# Minibinder design against AmmeMemoRadiSam system protein B

A loop tyrosine, contacted by several binder side chains at once, marks this site on the target, AmmeMemoRadiSam system protein B.

Target sequence: MLRPASHAGAWYSSDGGRLRSQLAKFFTAAASTTGPVPGARVLVGPHAGYTYLGPRLAETFAAWDTSKVRRVFVLGPSHHVYFRNKALTSHYALYETPLGPLPVDTEVCAKLCELTLGAFGYMLLAVDEEEHSFEMHAPFIVYRAQQEKVDVKIVPIMVSGLNKALREKIVQELSPYFADEQNAFVVLLDFCHWGRRFGYTEYVPGKDLGECSEYTESVARAPGANKIWQSIEFLDRKAMEIALVGSLAKWDEYIEETGNTICGQKPLAIVLRLLEEAQALKGFNWLGYSQSSQVTRPSELSVSYALGYVVA

Starting 67-residue binder: MKLKDKELRTLELILDDGHFKKAVVIIDENYDVIQMTLFQRNLDKFLNHEAGPKLYDEVVKEVKAMQ

Structure prediction before any mutation:
Amino acid sequence: MLRPASHAGAWYSSDGGRLRSQLAKFFTAAASTTGPVPGARVLVGPHAGYTYLGPRLAETFAAWDTSKVRRVFVLGPSHHVYFRNKALTSHYALYETPLGPLPVDTEVCAKLCELTLGAFGYMLLAVDEEEHSFEMHAPFIVYRAQQEKVDVKIVPIMVSGLNKALREKIVQELSPYFADEQNAFVVLLDFCHWGRRFGYTEYVPGKDLGECSEYTESVARAPGANKIWQSIEFLDRKAMEIALVGSLAKWDEYIEETGNTICGQKPLAIVLRLLEEAQALKGFNWLGYSQSSQVTRPSELSVSYALGYVVA
Amino acid sequence: MKLKDKELRTLELILDDGHFKKAVVIIDENYDVIQMTLFQRNLDKFLNHEAGPKLYDEVVKEVKAMQ
Repeated sequence: MLRPASHAGAWYSSDGGRLRSQLAKFFTAAASTTGPVPGARVLVGPHAGYTYLGPRLAETFAAWDTSKVRRVFVLGPSHHVYFRNKALTSHYALYETPLGPLPVDTEVCAKLCELTLGAFGYMLLAVDEEEHSFEMHAPFIVYRAQQEKVDVKIVPIMVSGLNKALREKIVQELSPYFADEQNAFVVLLDFCHWGRRFGYTEYVPGKDLGECSEYTESVARAPGANKIWQSIEFLDRKAMEIALVGSLAKWDEYIEETGNTICGQKPLAIVLRLLEEAQALKGFNWLGYSQSSQVTRPSELSVSYALGYVVA
Repeated sequence: MKLKDKELRTLELILDDGHFKKAVVIIDENYDVIQMTLFQRNLDKFLNHEAGPKLYDEVVKEVKAMQ
């Protein structure tokens, strides 16, 4: 069963020649500043347009140490459906890309779904095809694997409703893979989605997270108060600092306190727990931060992006 | 050796809800939900905080009541 490149021609080029040429430019530029980091097999990246984020995605994938890797777990959010009590993996054997096929590790997917903890199930085929976020990383995985001359298979894992009990079951099932250097992990994560259209207008007027509350013009008019985009950056960089330290407890507390609309915060929480269980965090590195626009009014919107890797 | 088969049914339920258009529900012979996917009407990344969990509970209850 072949998963079609359903978002080619919309989110990225459907023309294999153009796409390869575009990625070659990104990776050539990245190679002047970023090369493989020994042990960097956990990547964190957003799922937005290649024109804007492609150079940063290439820096992230250039840091990826492929030397021992044969399998890539891709952990990401659900954008089009809600489900709970399970994480969902792909029932496809292969993801099509304009650069060539990306095999799914169907044996691992089946094993996860057959294990007695009941933490995993299969995506409906329509759910798999509709979700753009996993597909947007597939050309980068294929391109880098071809460039490094390695064969990799993916294990897509979509997360929706996630309580602590389910998270522990997922971690228990993934821990043996996380401990094995043959496995890499890609976490799909966009930072703050801000604005009335996203239902999130929390605002920090100064430098104290405890001041975080719904935006009002009266608070924002105070002398020296942050512009909205500066408040968004403050919120996101606090989240980045917590992830850098690798503290799941502080991550859970941060999300509870701020409600920051980070669409991959649950996948990242799973990876933070895997790092804690394995005592494996050796280096977390953020390569960059940006916002899609500099919001100055709550009627405007933005999405924030941060990219990086973890040596584990 | 004879294997005892567990009968599973898939229900596709059309929802009259502002956020979700349908549910695809896998149930056992006792109408206990094995797996359910709620399909959003629109791309909305954050329905899983309140609207999703609430509707999920309601659909589980309604499916059990079909028994």

All structures, gains, losses and neutral effects described here are computed, not measured. Each design is compared with the baseline, the best so far, and its mutations carry forward only if it replaces that baseline. Mutated residues always belong to the binder.

Initially, binder strand 4 pairs with the backbone of target H80 and Y82. The following loop reaches target H193, and the binder's helix lies against target Y82 and R84.

## Design 1

M36->W changes a strand residue grazing target Y82 and F83, F46->S a loop residue against target H193, T261 and C263, and Y56->W a helix residue against target Y82 and R84. The design ranks far worse. The pose shifts: W36 meets Y82, W56 keeps only R84, and S46 has no stable partner. Serine is probably too small to replace the ring.

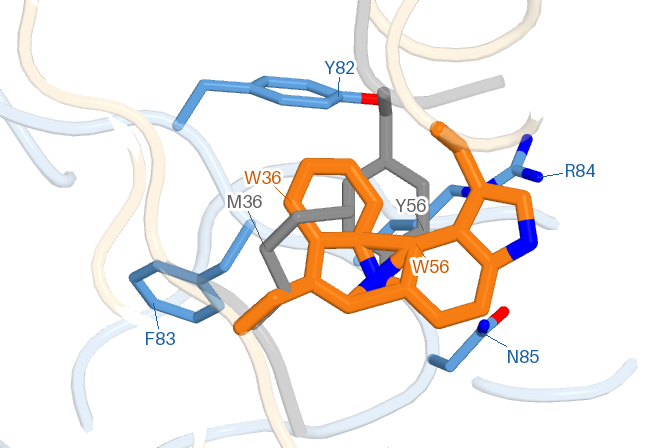
Y56->W and M36->W near target Y82, F83 and R84, with old side chains gray, new ones orange and target residues blue. Each close-up shows one of several predicted models, with close polar atoms joined by dashes; the text follows the consensus of the predictions, so the two can differ.

## Design 2

I34->L, T37->N, F39->L and Y56->M alter residues that respectively brush target K86, touch V81, cover V81, L124 and V127, and contact Y82 and R84. Together they are predicted to be severely damaging. No reliable binding pose emerges, possibly because aromatic packing is removed from both strand and helix.

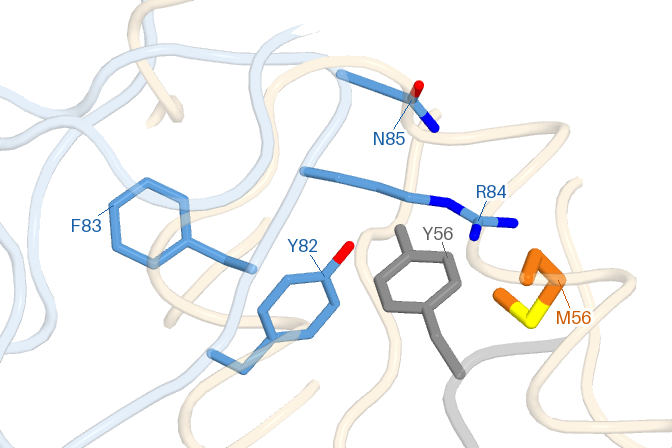
Y56->M, overlaid on the earlier pose, near target Y82, F83 and R84.

## Design 3

G18->P changes a loop residue with no lasting target contact, and L43->P one resting on target H79 and H80. The pair is computed to be favorable and becomes the baseline. P43 keeps only H80, while binder D44 gains a salt bridge to target R197 and packing on F198. Proline restricts the backbone and may help position this loop, though neither mutation is tested alone.

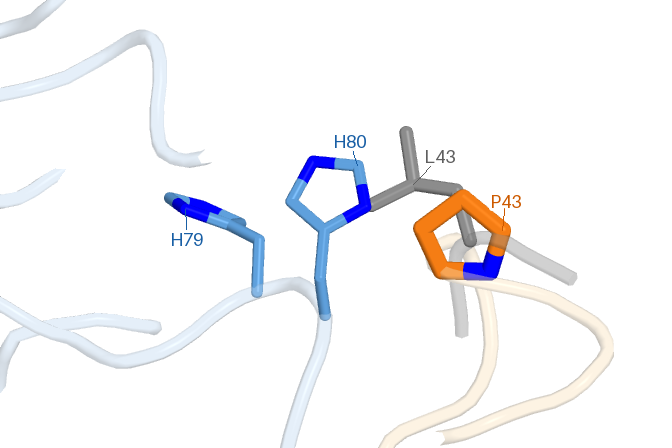
L43->P beside target H79 and H80.

## Design 4

Q35->E replaces a glutamine touching target K86, L88 and the Y122 backbone. L38->M alters the residue paired with target Y82, and F39->W the ring on target V81, L124 and V127. The set is predicted to be tolerated, ranking about level, so the baseline stays. E35 trades its contacts for a salt bridge to K86, M38 preserves the pairing, and W39 keeps its packing while hydrogen-bonding to target E130.

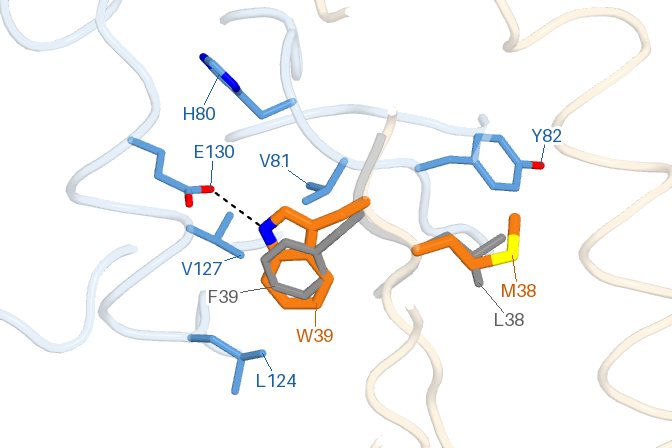
F39->W and L38->M near target V81, Y82, L124, V127 and E130.

## Design 5

F20->L, L38->E and Y56->M all change residues lying against target Y82. The result ranks far worse, with no dependable pose. Removing rings and adding a charge probably spoils the nonpolar surroundings of that tyrosine.

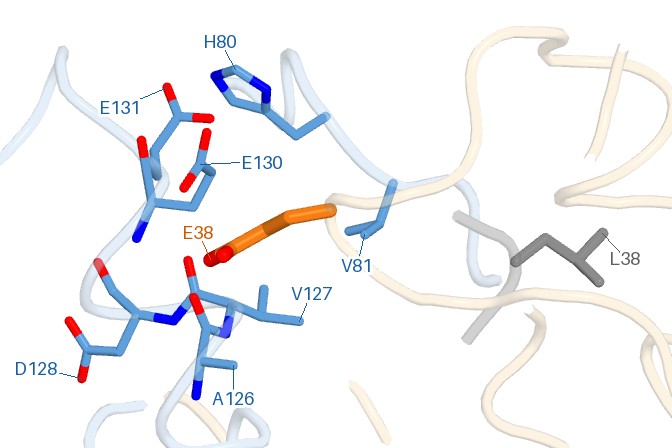
L38->E, overlaid on the earlier pose, with target H80, V81, D128, E130 and E131.

## Design 6

E7->N and H49->E change residues without stable target contacts. Q40->I alters a strand residue on target H80 and V81, and Y56->W the helix residue on target Y82 and R84. This combination is predicted to be advantageous and becomes the baseline.

I40 retains its packing and backbone pairing, E49 forms a salt bridge with target K266, and W56 extends to target F83. Binder F46 also gains a backbone hydrogen bond with target F198. Any of these may contribute, and tryptophan at 56 now looks unlikely to explain design 1 by itself.

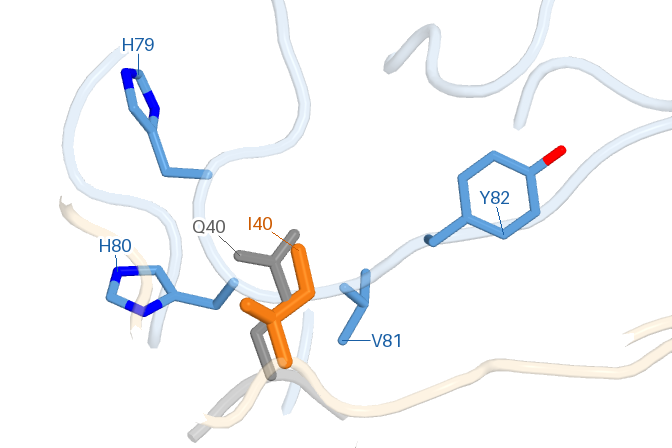
Q40->I beside target H80, V81 and Y82.

## Design 7

I34->Q changes a residue skimming target K86. I40->A, D44->A and P53->G shrink residues on target H80 and V81, R197 and F198, and R84, respectively. The design ranks worse. A40 keeps only its backbone bond, A44 loses its contacts, and G53 makes only glancing ones. The smaller residues probably leave gaps.

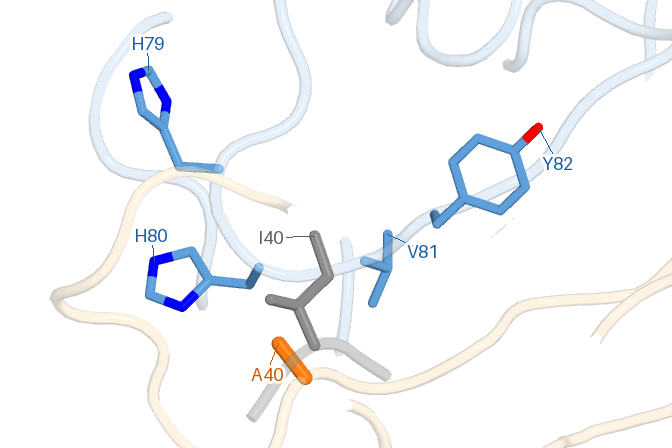
I40->A beside target H80 and V81.

## Design 8

T37->S removes a methyl group from a strand residue on target V81 and L124, while L55->M changes a helix residue with no steady target partner. The pair is computed to be unfavorable. S37 only brushes target Y82 and L124, and binder F46 loses target H193 and its F198 bond, suggesting a displaced loop.

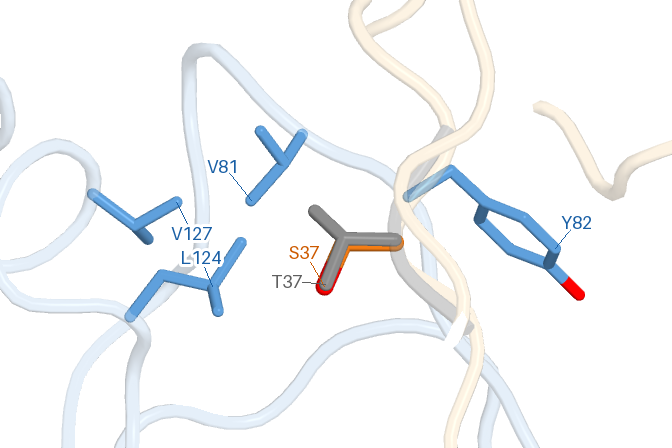
T37->S near target V81, Y82 and L124.

## Design 9

K45->W enlarges a residue lightly touching target R197, F198 and G199. F46->Y adds a hydroxyl to the ring on target H193, T261 and C263. This design ranks worse. W45 remains peripheral, and Y46 leaves its patch for target Y82, perhaps because the hydroxyl fits poorly there.

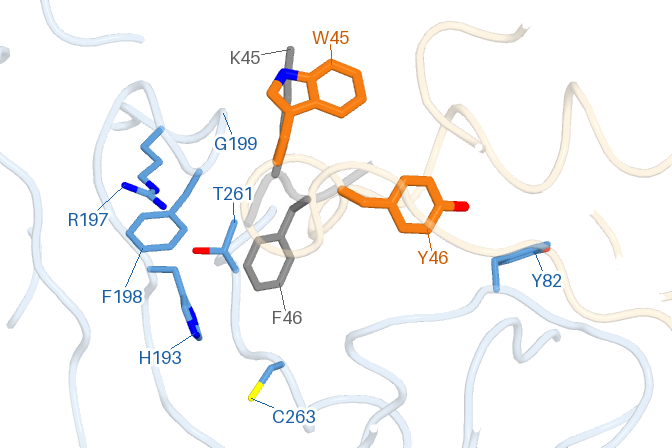
F46->Y and K45->W with target Y82, H193, F198, T261 and C263.

## Design 10

I40->V trims the residue on target H80 and V81, and F46->Y revisits the ring at target H193, T261 and C263. D44->W and P53->Y enlarge residues on target R197 and F198, and on R84. The set is predicted to be damaging. V40 and Y53 keep their partners, but W44 merely grazes F198 and Y46 holds only T261, pointing again to the loop.

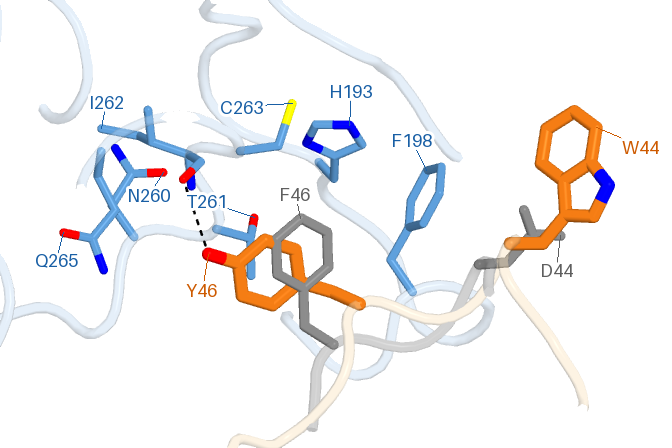
F46->Y and D44->W near target H193, F198, T261 and C263.

## Design 11

L8->G changes a loop residue lacking stable target contact. It accompanies T37->S, at target V81 and L124, and L55->M, also without a steady partner. The design ranks better and becomes the baseline. S37 packs on V81, while G8 and M55 form no lasting contacts. Only L8->G separates this from design 8, so it appears to make the difference, although the contacts do not show why.

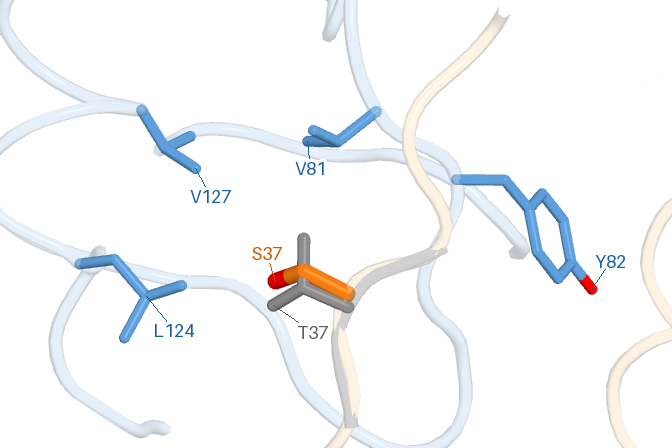
T37->S near target V81, L124 and V127.

## Design 12

Q35->R replaces the glutamine at target K86 and Y122, F39->V the ring on target V81, L124 and V127, and D57->E a residue grazing target R84. The set is computed to be strongly unfavorable. E57 gains a salt bridge to R84, but V39 hardly reaches the surface, and R35 keeps the Y122 bond while exchanging K86 for L124. Lost hydrophobic coverage and charge repulsion are both plausible causes.

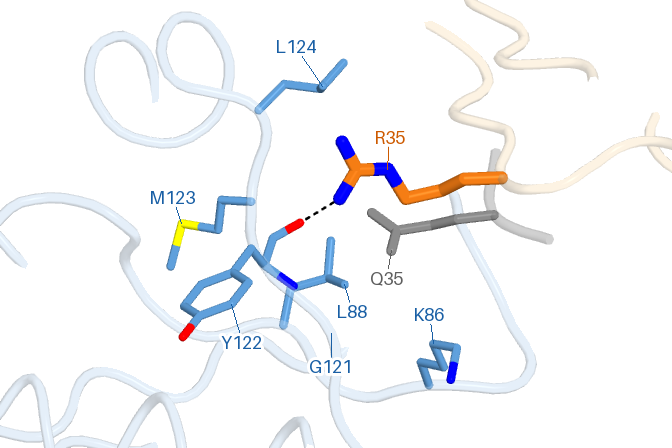
Q35->R near target K86, Y122 and L124.

## Design 13

Q35->R again changes the neighbor of target K86 and Y122, and D44->R replaces the salt-bridge partner of target R197. The pair ranks far worse, and no convincing pose is found. Each arginine would face a positive target side chain, making repulsion a likely reason.

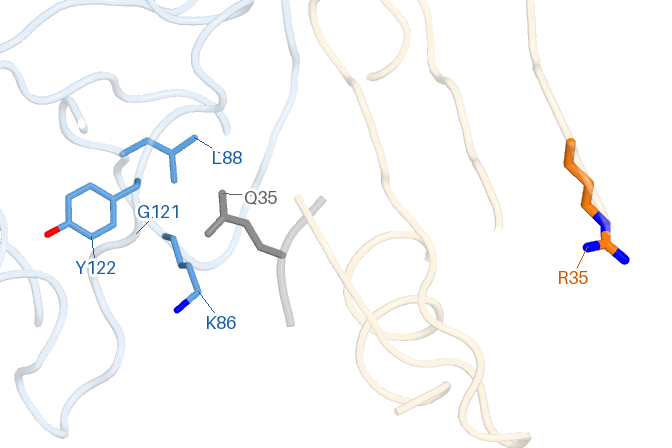
Q35->R, overlaid on the earlier pose, near target K86, L88 and Y122.

## Design 14

F20->R, I34->Q, P43->Y and D44->I alter residues that respectively contact target Y82, brush K86, rest on H80 and pair with R197. They are predicted to be highly damaging. The pose is too uncertain to read, but losing a ring, a loop proline and a salt bridge could each matter.

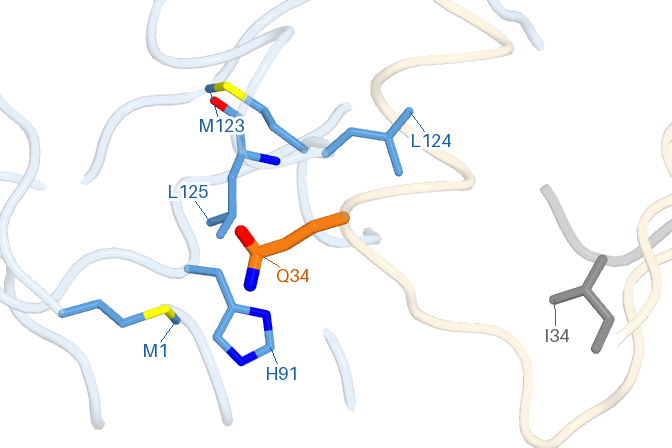
I34->Q, overlaid on the earlier pose, with target H91, M123, L124 and L125.

## Design 15

F39->Y and F46->G change the rings on target V81, L124 and V127, and on H193, T261 and C263. K45->R and D57->H alter light contacts with target R197–G199 and R84. The design ranks worse. R45 bonds to the backbone of target R196, but Y39 keeps only V81, G46 just skims F198, and H57 loses contact. Reduced aromatic packing probably outweighs the new bond.

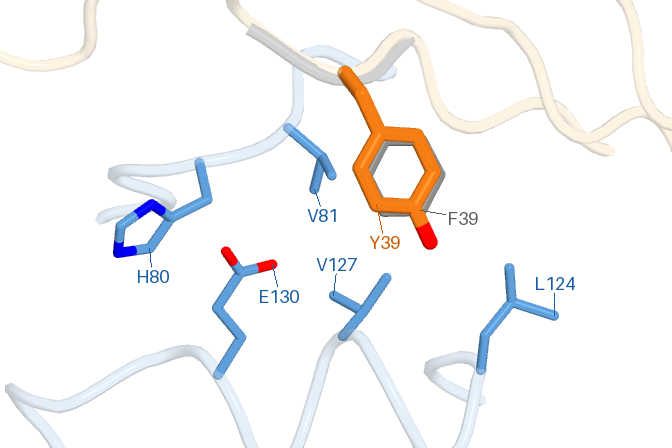
F39->Y near target V81, L124 and V127.

## What the predictions favor

Design 11 is the best overall, ranking far better than the start with a confidently predicted interface. It carries E7->N, L8->G, G18->P, T37->S, Q40->I, L43->P, H49->E, L55->M and Y56->W.

Final sequence: MKLKDKNGRTLELILDDPHFKKAVVIIDENYDVIQMSLFIRNPDKFLNEEAGPKMWDEVVKEVKAMQ

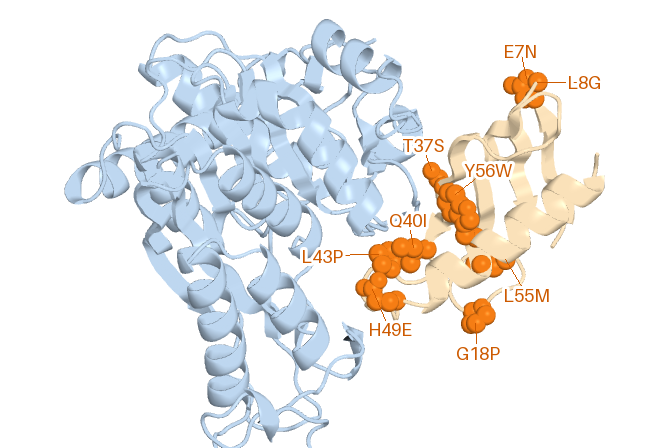
The final complex, with the target pale blue, the binder pale orange and mutated side chains as orange spheres.

Since mutations come in groups, individual preferences are inferences. The predictions favor a strand that pairs with target H80 and Y82 through nonpolar residues at binder 38 and 40. Binder F20, P53 and an aromatic at 56 surround target Y82. Position 39 suits phenylalanine or tryptophan over target V81, L124 and V127.

In the binder loop, the predictions favor proline at 43 and phenylalanine at 46, the latter against target H193, T261 and C263. Acidic residues at 44 and 49 complement target R197 and K266, and glutamine or glutamate at 35 suits target K86.

The predictions disfavor positive charges at binder 35 and 44, smaller side chains in place of the interface rings, and tyrosine at 46.